Student: A methionine sits in the middle of this site, on a helix that mixes greasy and acidic side chains. It belongs to the target, an HU family DNA-binding protein from Blautia.

The target sequence is: MDINEYGKSNIVYTKKFAENRDRTLTQNAFIRRIAKTNGLQIKDADVAVKMVIDELLACLREGLCVKLQGLGTIGTYTRKGRVLEHNAITGGRCESQDKTVVKLVPSQKLNASLRGVEI

The starting minibinder, 71 residues long, is: SSSSSDDEAYAKFLKGLAVKLEKAVKSGEMTLKSGLKLAKIFANLAKEAGDKETYEYLQRIIKEIKEMMAQ

How do they meet?

Tutor: Every structure and binding effect we discuss is computed, not measured. The binder's first helix lies against that methionine, Met51, and reaches a target strand. Its following loop and second helix cover the area around target Asp44. Each candidate alters the best design so far, which we call the parent.

Student: What happens with p.Ser1Tyr/p.Leu17His?

Tutor: Binder Ser1, at the chain's tip, has no stable target contact, while Leu17 in the first helix rests against target Met51, Val52 and Glu55. The candidate ranks far worse, and no reliable bound arrangement emerges. Polar histidine probably suits that largely greasy patch poorly, though the swaps are not tested separately.

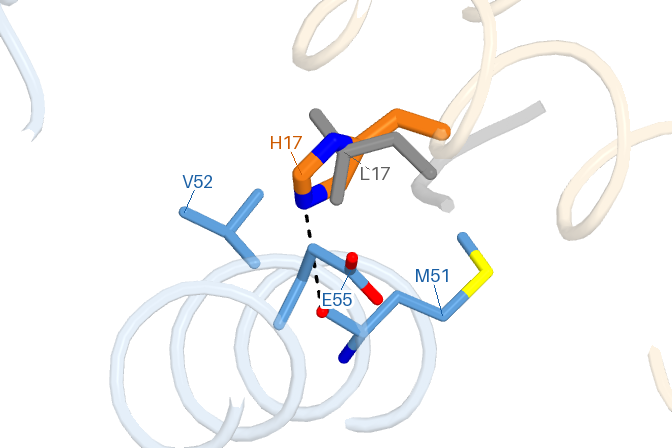
The p.Leu17His swap, with the old side chain gray, the new one orange, and target Met51, Val52 and Glu55 blue. Throughout, dashed lines are the polar contacts of just the one model drawn; the text goes by what most predictions agree on, which may be fewer bonds.

Student: And p.Leu17Ile/p.Ser34Met/p.Glu48Tyr?

Tutor: Besides Leu17, this changes the binder's second helix, where Ser34 hydrogen-bonds to target Asp44 and Glu48 grazes target Gln69. The modelled interface deteriorates. Ile17 keeps leucine's partners, Tyr48 finds no steady one, and Met34 lies against target Leu40 and Asp44 without the hydrogen bond. Binder Met30 also loses Asp44, so a looser hold on that aspartate may contribute.

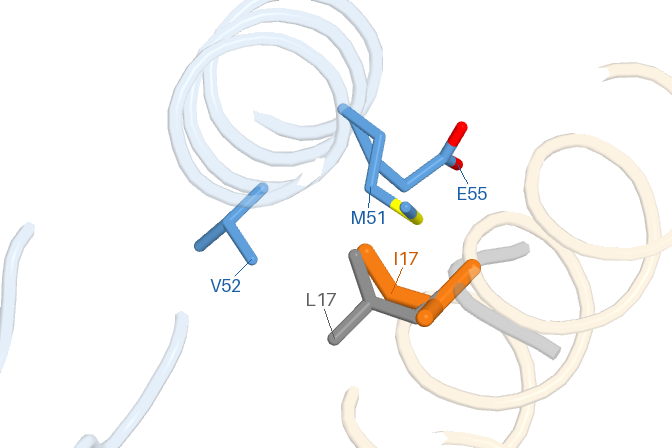
The p.Leu17Ile swap beside target Met51, Val52 and Glu55.

Student: What does p.Phe13Val do?

Tutor: Phe13, in the binder's first helix, nestles among target Glu55, Leu56, Cys59, Val66 and Leu68. The swap is predicted to diminish binding. Valine only brushes Val66, and binder Lys12, Leu17 and Lys20 lose some contact too. The large ring apparently fills a space between the target's helix and strand that valine cannot.

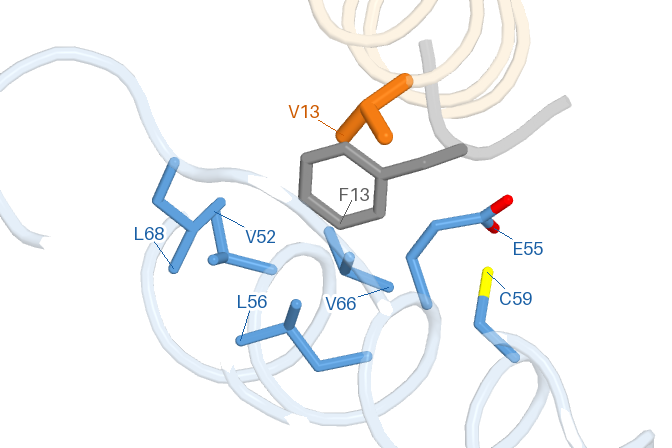
The p.Phe13Val swap among target Val52, Glu55, Leu56, Cys59, Val66 and Leu68.

Student: How about p.Tyr10Leu/p.Phe13Tyr/p.Glu48Leu?

Tutor: Binder Tyr10 and Glu48 lightly touch target Lys67 and Gln69, respectively, and Phe13 fills the space just described. This candidate ranks far worse and cannot be placed confidently on the target. Burying tyrosine's hydroxyl among greasy residues could be costly, but the other swaps may share the blame.

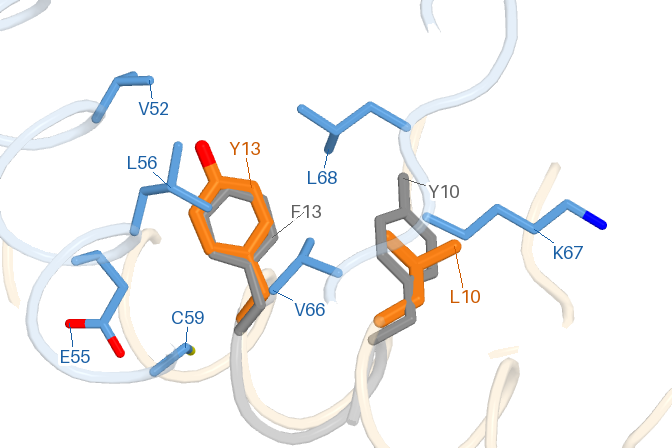
The p.Tyr10Leu/p.Phe13Tyr swaps near target Leu56, Cys59, Val66, Lys67 and Leu68.

Student: What comes of p.Ser1Asn/p.Leu17Met?

Tutor: The parent is still the starting design, with Ser1 free and Leu17 on the patch around target Met51. The modelled interface deteriorates. Asn1 stays free and Met17 reaches the same residues as leucine, while binder Lys20 loses target Asp54. Flexible methionine may fit less snugly.

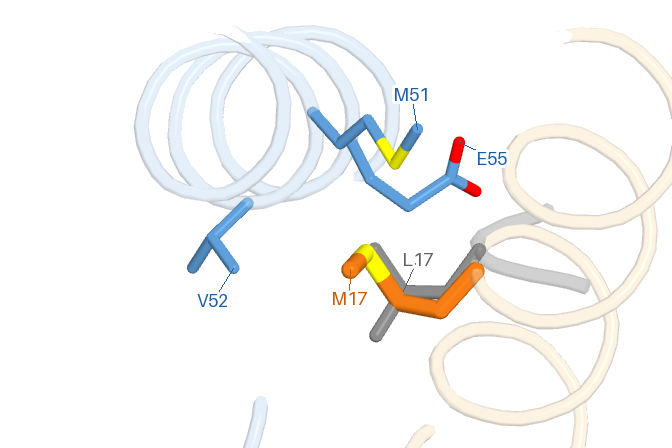
The p.Leu17Met swap with target Met51, Val52 and Glu55.

Student: And p.Leu21Ile alone?

Tutor: Leu21, further along the binder's first helix, leans on target Met51. The candidate ranks worse, with no trustworthy pose to inspect. Isoleucine branches next to the backbone, which may be awkward at this point in the helix.

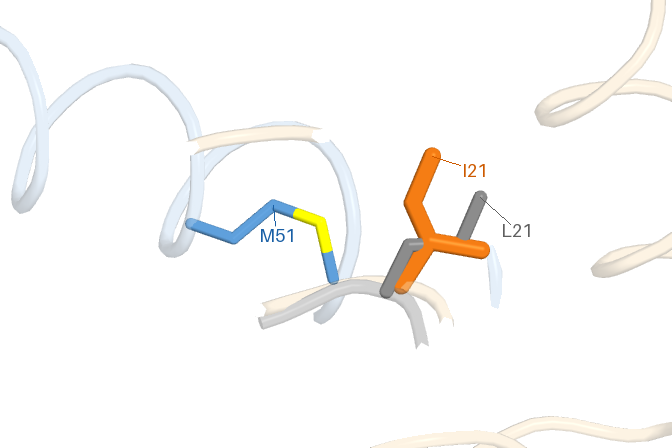
The p.Leu21Ile swap next to target Met51.

Student: How does p.Lys12Glu/p.Leu17Gln/p.Glu29Pro fare?

Tutor: Binder Lys12 forms a salt bridge with target Glu62 and touches Leu64. Binder Leu17 covers the Met51 patch, and Glu29, in the binder's loop, meets target Val47. These swaps are predicted to diminish binding greatly, and the binder's placement becomes uncertain. Charge repulsion, a buried polar group and a stiffened loop are all plausible causes.

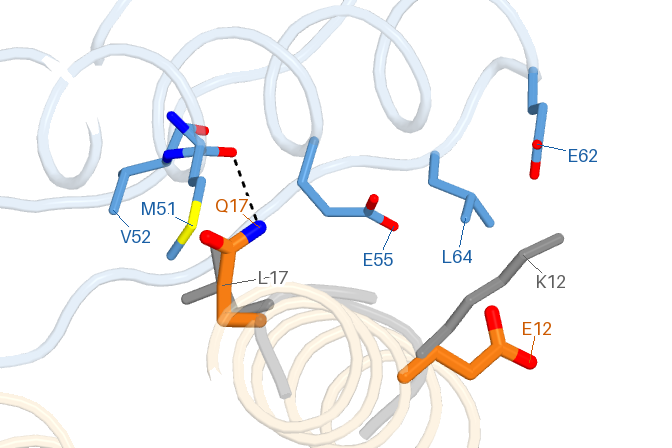
The p.Lys12Glu/p.Leu17Gln swaps with target Met51, Val52, Glu55, Glu62 and Leu64.

Student: What about p.Ser1Leu/p.Ala24Gly?

Tutor: Binder Ser1 has no regular partner, and Ala24 skims target Val47 and Met51. This ranks worse. Neither new residue holds a contact, and binder Thr31 loses its backbone hydrogen bond to target Asp44. Glycine may loosen the first helix and the loop beyond it.

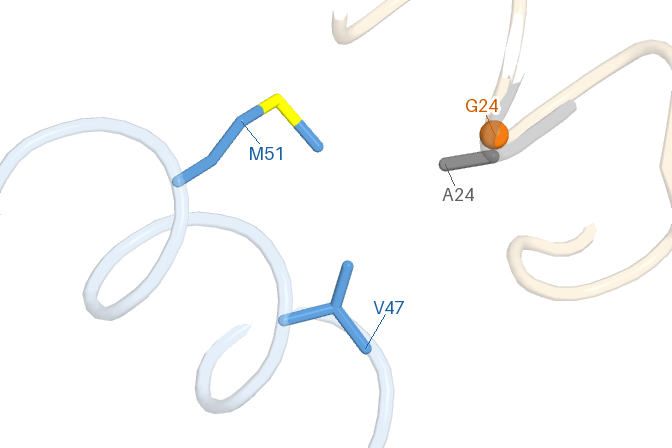
The p.Ala24Gly swap near target Val47 and Met51.

Student: And p.Ala9Asp/p.Glu48Gln?

Tutor: Binder Ala9 just reaches target Cys65, as Glu48 does target Gln69. The pair is predicted to diminish binding. Gln48 has no lasting contact, yet Asp9 meets target Leu64 and Cys65, hydrogen-bonding to the latter's backbone, and binder Tyr10 settles onto target Lys67. These added contacts do not explain the result.

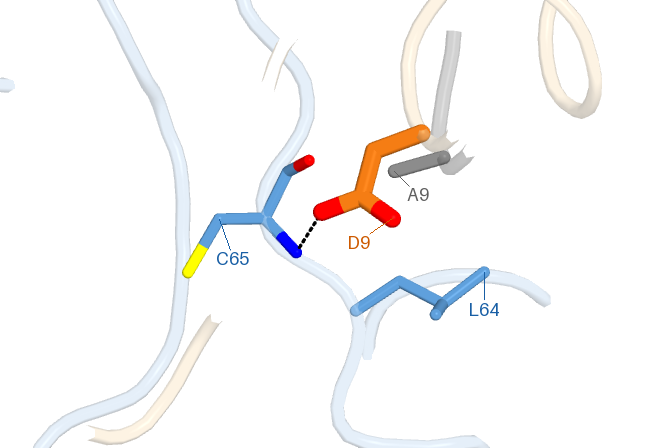
The p.Ala9Asp swap beside target Leu64 and Cys65.

Student: What follows from p.Lys12Ser/p.Leu21His/p.Thr31Val?

Tutor: Binder Lys12 pairs with target Glu62, Leu21 rests on target Met51, and loop residue Thr31 hydrogen-bonds to target Asp44 through backbone and side chain. The modelled interface deteriorates sharply, leaving no dependable pose. Losing a charge and a hydroxyl while putting a polar ring beside Met51 probably weakens several anchors together.

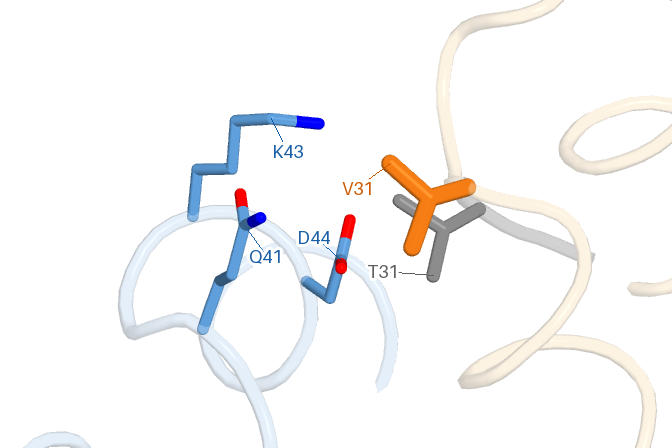
The p.Thr31Val swap with target Gln41, Lys43 and Asp44.

Student: How about p.Lys12Arg/p.Leu21Ala?

Tutor: Again, binder Lys12 contacts target Glu62 and Leu64, and Leu21 contacts target Met51. The candidate ranks better and becomes the parent. Arg12 keeps lysine's partners, Ala21 hardly reaches Met51, and binder Leu38 now lies against that methionine. Arginine's broad charged group may suit this acidic edge, but neither swap can be credited alone.

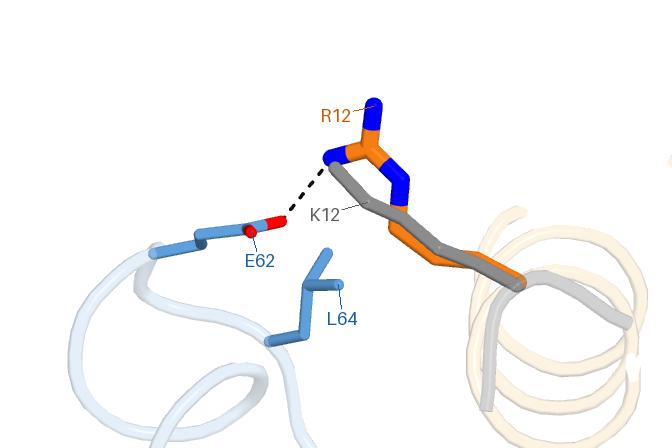
The p.Lys12Arg swap beside target Glu62 and Leu64.

Student: What does p.Lys37Phe do?

Tutor: Lys37, in the binder's second helix, hydrogen-bonds to the backbone of target Asn38. The swap is predicted to boost binding and is carried forward. Phe37 lies against target Asn38 and Leu40, while binder Arg12 gains a salt bridge with target Glu55 and contact with Cys59. Covering Leu40 with a ring is probably worth more than the old hydrogen bond.

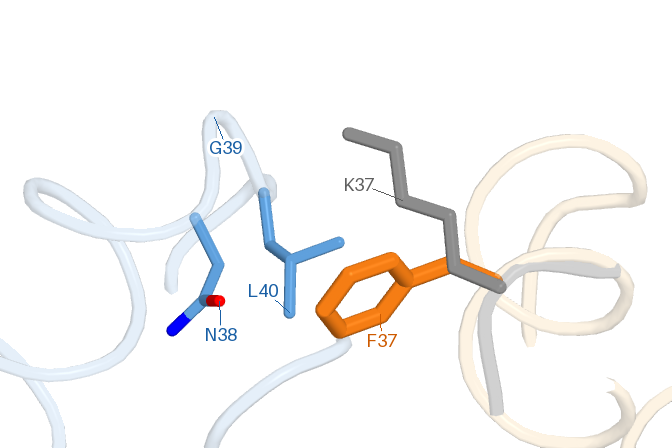
The p.Lys37Phe swap near target Asn38, Gly39 and Leu40.

Student: And p.Phe37Ile?

Tutor: The parent's ring spans target Asn38 and Leu40. With isoleucine, the modelled interface deteriorates. Only the Leu40 contact survives, suggesting that the ring's breadth matters as well as its greasiness.

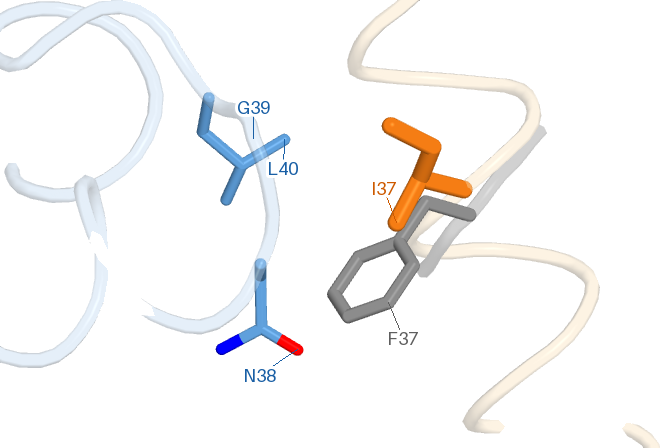
The p.Phe37Ile swap near target Asn38, Gly39 and Leu40.

Student: What happens with p.Thr31Ser?

Tutor: In this parent, Thr31 presses against target Asp44 and hydrogen-bonds to it. The candidate ranks about the same, so the parent stays. Ser31 keeps that bond and adds one through the backbone, but gives up the packing. Threonine's methyl group seems dispensable.

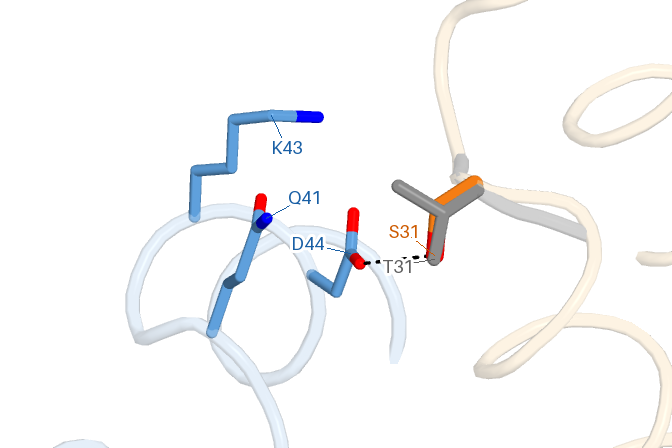
The p.Thr31Ser swap with target Gln41, Lys43 and Asp44.

Student: How does p.Tyr10Ile/p.Phe37Lys/p.Ala49Gly fare?

Tutor: Binder Tyr10 brushes target Val66 and Lys67, Phe37 covers target Asn38 and Leu40, and Ala49 has no consistent target partner. The candidate ranks far worse. Ile10 grazes Lys67, Lys37 bonds to the backbone of target Asn38 and Gly39, and Gly49 remains unengaged. Losing the ring likely hurts, and glycine may also destabilize the second helix.

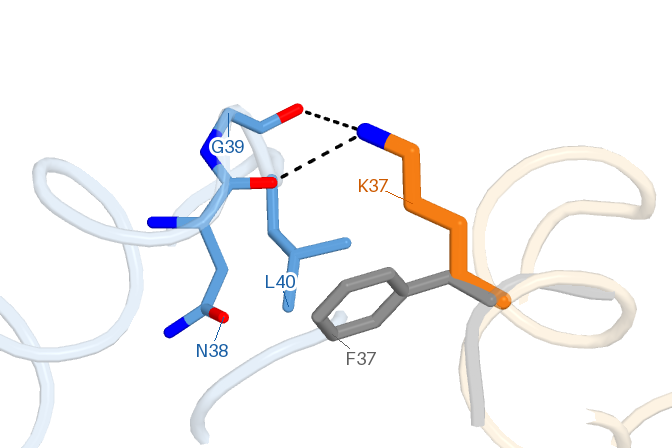
The p.Phe37Lys swap beside target Asn38, Gly39 and Leu40.

Student: And p.Tyr10Val/p.Ala21Leu/p.Thr31Ser?

Tutor: Binder Tyr10 skims the target strand, Ala21 scarcely meets target Met51, and Thr31 holds target Asp44. The modelled interface improves, making this the parent. Val10 sits against target Lys67, Leu21 regains Met51 as binder Leu38 leaves it, and Ser31 bonds to Asp44 through backbone and side chain. Since serine alone changes little, the gain may come from positions 10 and 21, or from the combination.

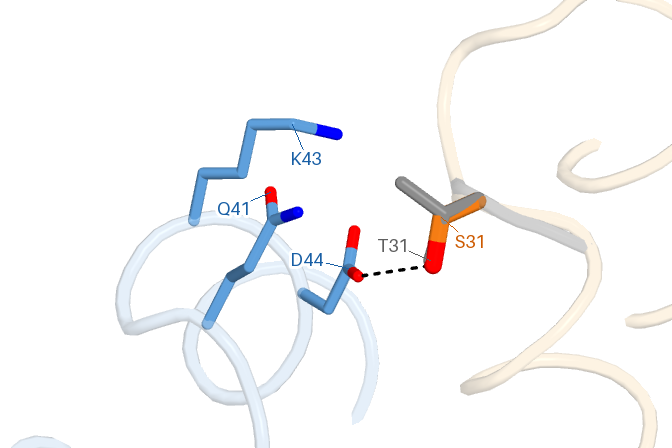
The p.Thr31Ser swap beside target Gln41, Lys43 and Asp44.

Student: Which design is best overall?

Tutor: That one, which ranks far better than the start and has a confidently predicted interface. It carries p.Tyr10Val/p.Lys12Arg/p.Thr31Ser/p.Lys37Phe.

Its sequence is: SSSSSDDEAVARFLKGLAVKLEKAVKSGEMSLKSGLFLAKIFANLAKEAGDKETYEYLQRIIKEIKEMMAQ

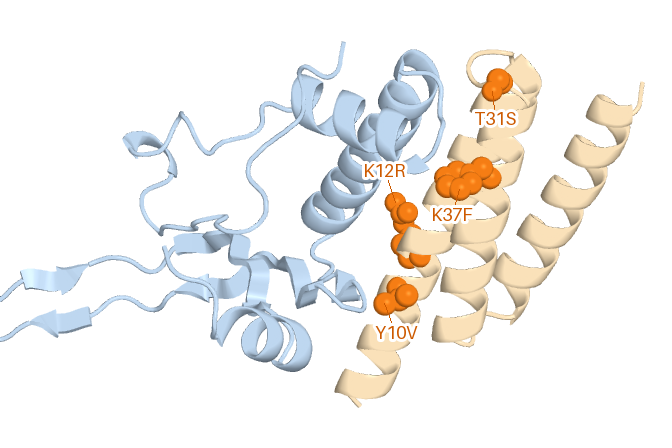
The whole final complex, with the target pale blue, the binder pale orange, and side chains that differ from the start as orange spheres.

Student: So what does this target want from a binder?

Tutor: The predictions favor a greasy center of the proper shape: binder Phe13 between target Leu56, Cys59, Val66 and Leu68, and binder Leu17, Leu21 and Phe42 around target Met51. Alanine at position 21 also appears workable alongside Arg12. At position 37, they prefer an aromatic ring over target Asn38 and Leu40.

Around that center, they favor positive side chains, binder Arg12 and Lys20, facing the acidic edge of target Glu55 and Glu62, and small hydroxyl residues at binder positions 31 and 34 for target Asp44.

They disfavor shrinking Phe13, isoleucine at 21, and isoleucine or lysine at 37. Less certainly, because those swaps come in groups, they argue against replacing Leu17, polar groups in the center, a negative charge at 12, and glycine within the helices.